# Substitutions in a minibinder designed against BolA-like protein 2

The target was BolA-like protein 2 from Eumetazoa, and the sequence used may represent a single domain of it.

Target sequence: MSNVCQLVEEKLKKEFEASHVEVKDLSDGCGAKIEAVIVSEKFQGKPLLQRHKMVYGCLEEEMKTIHAFSQKTYTPEQWAKQQAN

Starting minibinder, 94 residues: GKEKRKEKAIKILKDLLKKIEKEFKPSKEAMDLFKESFDALIDFIENGKFNEEVAKDFKDVAVFRFRVNVSKDEKKIKEFEKILEEYLKEVLKQ

Modelled complex:
Amino acid sequence: MSNVCQLVEEKLKKEFEASHVEVKDLSDGCGAKIEAVIVSEKFQGKPLLQRHKMVYGCLEEEMKTIHAFSQKTYTPEQWAKQQAN
Amino acid sequence: GKEKRKEKAIKILKDLLKKIEKEFKPSKEAMDLFKESFDALIDFIENGKFNEEVAKDFKDVAVFRFRVNVSKDEKKIKEFEKILEEYLKEVLKQ
Repeated sequence: MSNVCQLVEEKLKKEFEASHVEVKDLSDGCGAKIEAVIVSEKFQGKPLLQRHKMVYGCLEEEMKTIHAFSQKTYTPEQWAKQQAN
Repeated sequence: GKEKRKEKAIKILKDLLKKIEKEFKPSKEAMDLFKESFDALIDFIENGKFNEEVAKDFKDVAVFRFRVNVSKDEKKIKEFEKILEEYLKEVLKQ
């Protein structure tokens, strides 16, 4: 697991007080391509664009070295619905 | 009427997406990420919820996506942002 992935996970957990975070390194462990899942009550009532803006704002420094980043954002209710099937 | 203004706004956004593809030639994966943002913005327009705040959020996300997924070259990033501002200004006029 790369240092960038560990830092991203830690920052996302803290910033969003997240009940769940998944960070996946899709590169050869260098942290150049990252996929993230973030579950947080702070996303409640926020449309997709706002949620994505919040995540990018949290990771501004880390994004300098990341070359591909995708994210999926959920409230705990949305996450529970996703997991129920 | 209102429906024609929505259609014109959506056409301007589709033209923007084509301009981005032609001018910057992002990867297929990067284009898919842009399309996600464009679909979200089109939904705001169709539901009558588009405004300056939504346009700013779209621009900010799009610029971040460009910086991360397309190019770290500040000159290209500024060019991209200027194009976004020009097109979004036209969408806001609708």

The site comprised a helical surface of the target, including L49, H52, K53, Y56 and M63, and the adjoining loop and strand from I66 to S70. The binder faced it with its second and third helices. Structures and outcomes were computed rather than measured, with binding changes reflecting how a structure prediction model rated each variant's interface. Each substitution was made in, and compared with, the best design so far, termed the current lead.

## Step 1. F58I

Binder F58, in helix 3, rested against target L49 and was changed to the smaller, branched isoleucine. The substitution was predicted to be strongly deleterious and was discarded. No reliable binding pose emerged, possibly because the starting interface depended on how the ring fitted against L49.

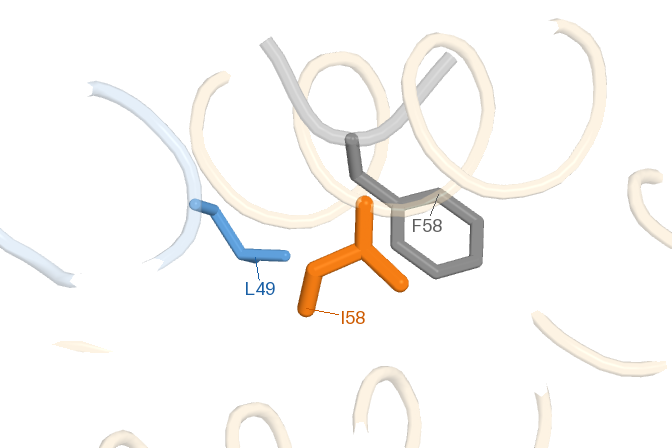
Binder F58I beside target L49, with the old side chain in gray, the new one in orange and target residues in blue. Throughout, dashed lines are the polar contacts of just the one model drawn; the text counts only contacts that most of the models share.

## Step 2. D57Y

Tyrosine replaced binder D57, a helix 3 residue that formed a salt bridge with target K53. The variant ranked far lower than the starting design and was dropped. It could not be placed on the target with confidence; loss of the charge pair, added bulk or both may have been responsible.

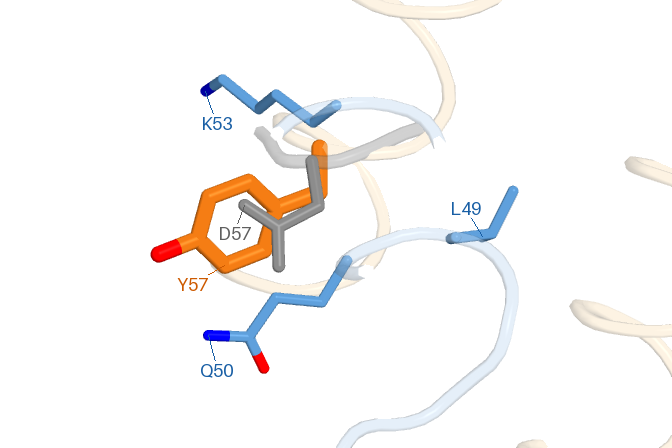
Binder D57Y with target L49, Q50 and K53.

## Step 3. F58Y

This substitution added a hydroxyl to binder F58, the ring lying against target L49. By the model, the variant was less likely to bind, and the starting design remained the current lead. The pose was again uncertain, although a polar group may have been poorly accommodated beside the leucine.

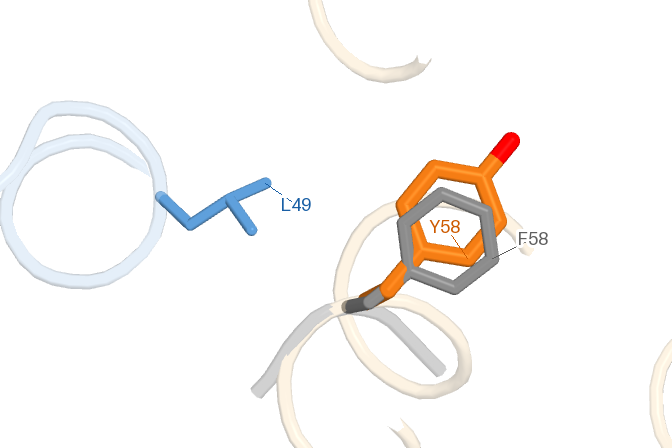
Binder F58Y next to target L49.

## Step 4. S37Y

Binder S37, in helix 2, only grazed target L49 and was exchanged for tyrosine. The change was predicted to be highly beneficial, and the variant became the current lead.

Y37 lay against target L48, L49 and H52 and formed a hydrogen bond with H52. Elsewhere, binder V68 gained contact with target F69, and binder K72 with target H67, while binder R65 lost its hydrogen bond to target H52 and its packing against Y56. The ring probably filled space that serine had left empty beside the two leucines, with the hydroxyl supplying a polar partner for the histidine.

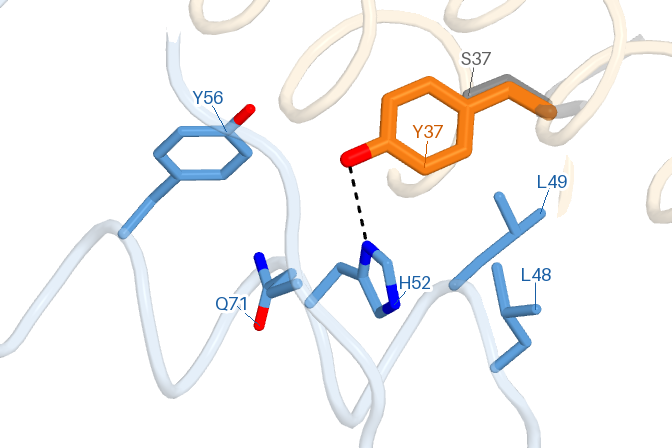
Binder S37Y among target L48, L49, H52, Y56 and Q71.

## Step 5. L33K

Lysine was introduced at binder L33, which reached from helix 2 to S70 on the target strand. The variant was inferior by the score and was not kept. The lysine still touched S70, and binder E29 gained a salt bridge with the target's own K33. That pairing apparently did not offset placing a charge where a nonpolar side chain had covered the strand.

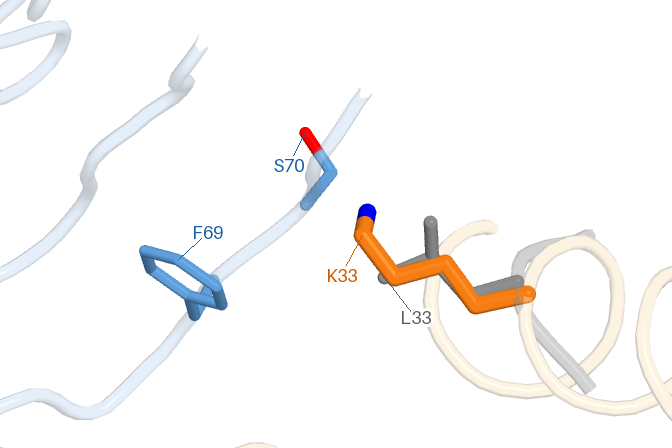
Binder L33K with target F69 and S70.

## Step 6. V68L

Binder V68, in helix 3, sat among target M63, I66, A68 and F69 and was enlarged to leucine. The substitution was predicted to be damaging, so valine was retained.

L68 reached target Y56 but no longer touched A68. Binder N69 lost its hydrogen bond to the target F69 backbone, and binder L33 and K72 lost their packing against target S70 and H67, respectively. New contacts joined binder Y37 and V61 to target Y56, and binder E29 to target K33. The larger side chain may have levered the binder away from the strand.

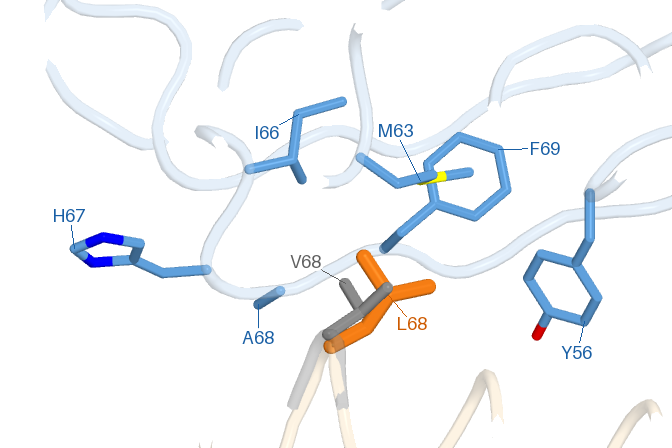
Binder V68L among target Y56, M63, I66, H67, A68 and F69.

## Step 7. N69Y

Binder N69, the helix 3 residue hydrogen-bonded to the backbone of target F69, was replaced with tyrosine. The model rated this variant far less likely to bind, and it was set aside. No dependable pose was obtained. A compact amide is well suited to pairing with a strand's backbone, and a bulky ring probably could not reproduce that geometry.

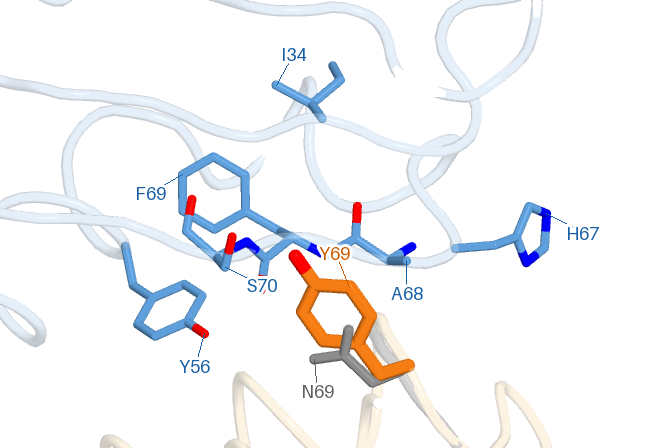
Binder N69Y, superimposed on the earlier design's pose, with target I34, Y56, H67, A68, F69 and S70.

## Step 8. F64S

In helix 3, binder F64 leaned on target Y56 and was reduced to serine. The variant ranked higher and became the current lead, now carrying S37Y+F64S. S64 still touched Y56, and no other contacts changed, leaving the gain unexplained. The large ring was apparently unnecessary here.

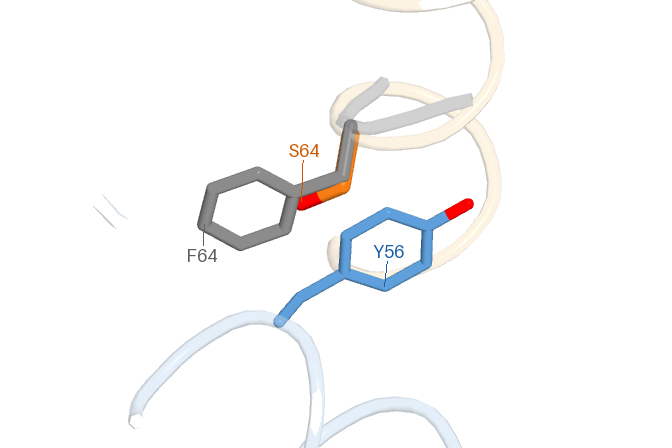
Binder F64S beside target Y56.

## Step 9. E29D

Binder E29, in helix 2, had no consistent target contact and was shortened to aspartate. The change was predicted to be neutral and was not carried forward. D29 formed a salt bridge with target K33, but a peripheral charge pair competing with water may have contributed little.

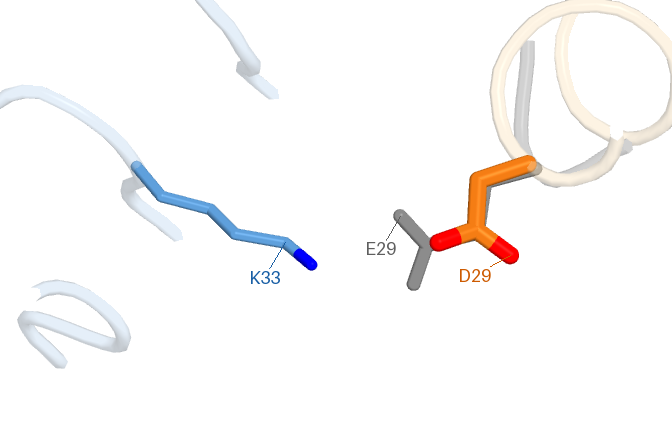
Binder E29D with target K33.

## Step 10. D57S

Serine replaced binder D57, the helix 3 salt-bridge partner of target K53. The variant was markedly inferior by the score, and the current lead stood. S57 made no lasting target contact, while binder V61 exchanged its contact with target L49 for one with Y56. Because both a small and a large uncharged replacement had fared badly, loss of the negative charge was the likeliest common cause.

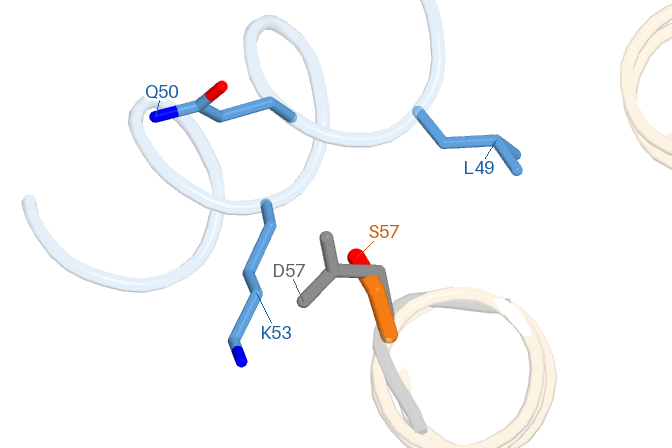
Binder D57S with target L49, Q50 and K53.

## Step 11. E36L

Binder E36, which lay against target L48 from helix 2, was changed to leucine. This was predicted to be deleterious, and glutamate was kept. L36 preserved the L48 contact, and binder R65 gained hydrogen bonds to target Y56 and the F69 backbone. These contacts did not account for the decline.

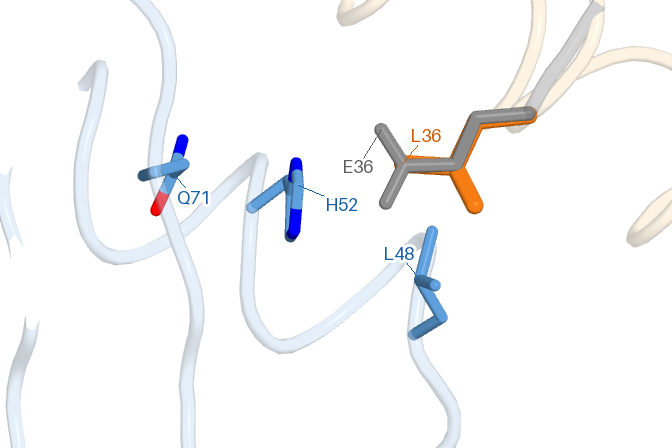
Binder E36L near target L48, H52 and Q71.

## Step 12. R65L

In the current lead, binder R65 on helix 3 only brushed target H52 and Y56, and it was replaced with leucine. The substitution was predicted to be advantageous, making S37Y+F64S+R65L the current lead.

L65 itself made only marginal contact with target Y56, but binder V61 and V68 both now packed against that ring. V61 gave up target L49, and V68 gave up target A68 and F69. Removing a long, charged side chain with no firm partner may have let the helix settle around Y56.

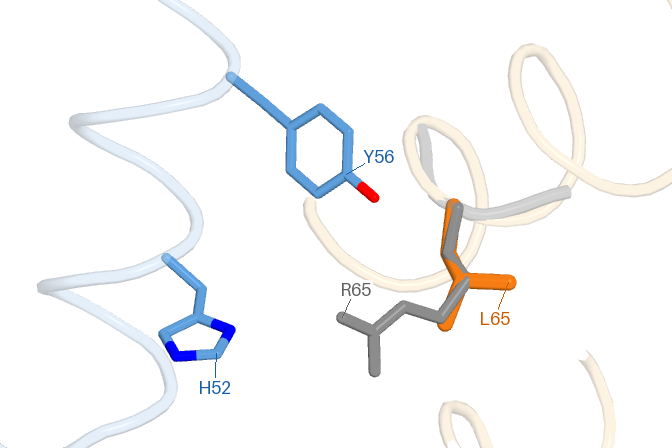
Binder R65L with target H52 and Y56.

## Step 13. E53Q

Binder E53, in helix 3, lacked a stable target contact and was converted to the uncharged glutamine. The variant ranked about level with the current lead and was not adopted. Q53 also found no regular partner, suggesting that charge mattered little here.

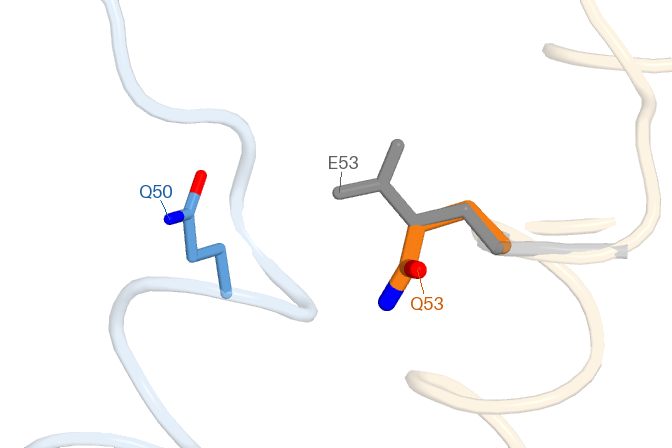
Binder E53Q shown with target Q50.

## Step 14. E53D

The same unengaged binder residue, E53, was shortened to aspartate, preserving its charge. The change was predicted to be tolerated without benefit, and the current lead was unchanged. D53 likewise made no persistent target contact, consistent with a position outside the working interface.

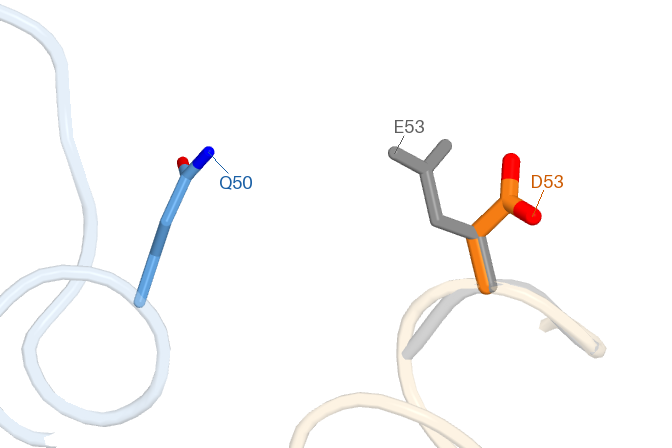
Binder E53D shown with target Q50.

## Step 15. F58D

Aspartate replaced binder F58, whose ring still met target L49 from helix 3. By the model, the variant was about as likely to bind as the current lead, which was retained.

D58 scarcely reached L49, but binder L41 gained contact with that leucine. The result contrasted with those of F58I and F58Y in the starting design. Binder Y37 and L41 may have covered L49 well enough to make the ring dispensable, but both the replacement and the background differed, so the cause was not isolated.

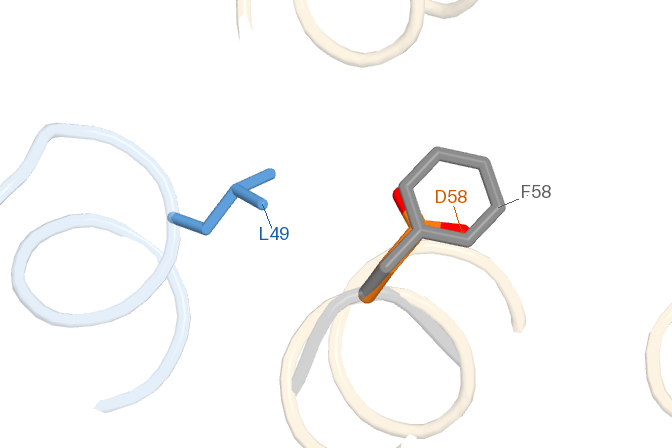
Binder F58D beside target L49.

## Step 16. K56E

Binder K56, in helix 3, held a positive charge near target K53 and was switched to glutamate. The charge reversal was predicted to be neutral and was not kept. E56 formed no durable target contact, and binder V61 lost its packing against K53. Any repulsion between the lysines may have been weak, or its relief offset by the lost packing.

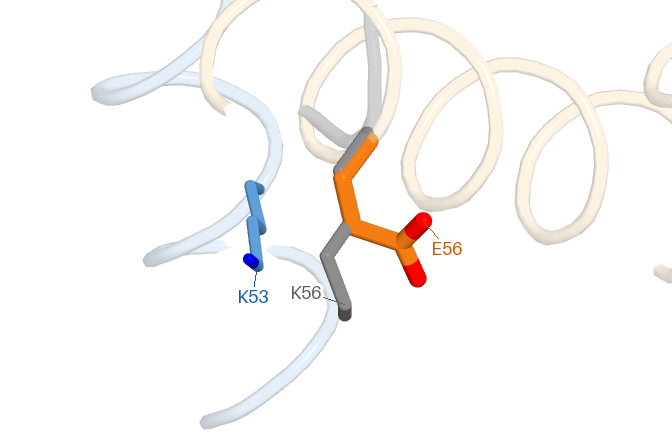
Binder K56E with target K53.

## Final design and the preferences of the site

The best design was S37Y+F64S+R65L. It ranked far higher than the starting design, and its interface was predicted with confidence.

Final sequence: GKEKRKEKAIKILKDLLKKIEKEFKPSKEAMDLFKEYFDALIDFIENGKFNEEVAKDFKDVAVSLFRVNVSKDEKKIKEFEKILEEYLKEVLKQ

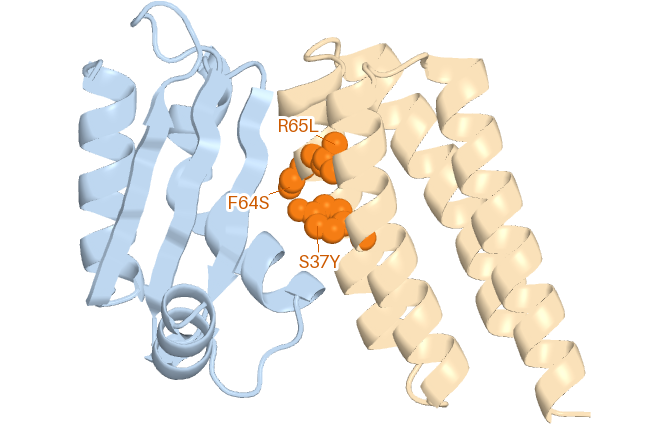
The final complex, with the target in pale blue, the binder in pale orange and the side chains of S37Y+F64S+R65L as orange spheres.

The predictions favored a binder that covered the target's helical surface while keeping hold of the neighboring loop and strand. Tyrosine at binder position 37 gave the largest predicted gain, packing against target L48 and L49 and hydrogen-bonding to H52. An acidic residue was favored at binder position 57, which paired with target K53 alongside binder D60. Around target Y56, the preferred binder had a small serine at 64, a nonpolar leucine at 65 and valines at 61 and 68. Along the loop and strand, binder N69 and K72 supplied hydrogen bonds to the target backbone, and binder L33 covered target S70.

The predictions disfavored removing the binder's charge at 57, adding bulk at 68 or 69, and placing lysine at 33 or leucine at 36. Phenylalanine remained the safest choice at 58, although aspartate was tolerated in the final background. Adjusting charged side chains at binder positions 29, 53 and 56 offered no predicted advantage.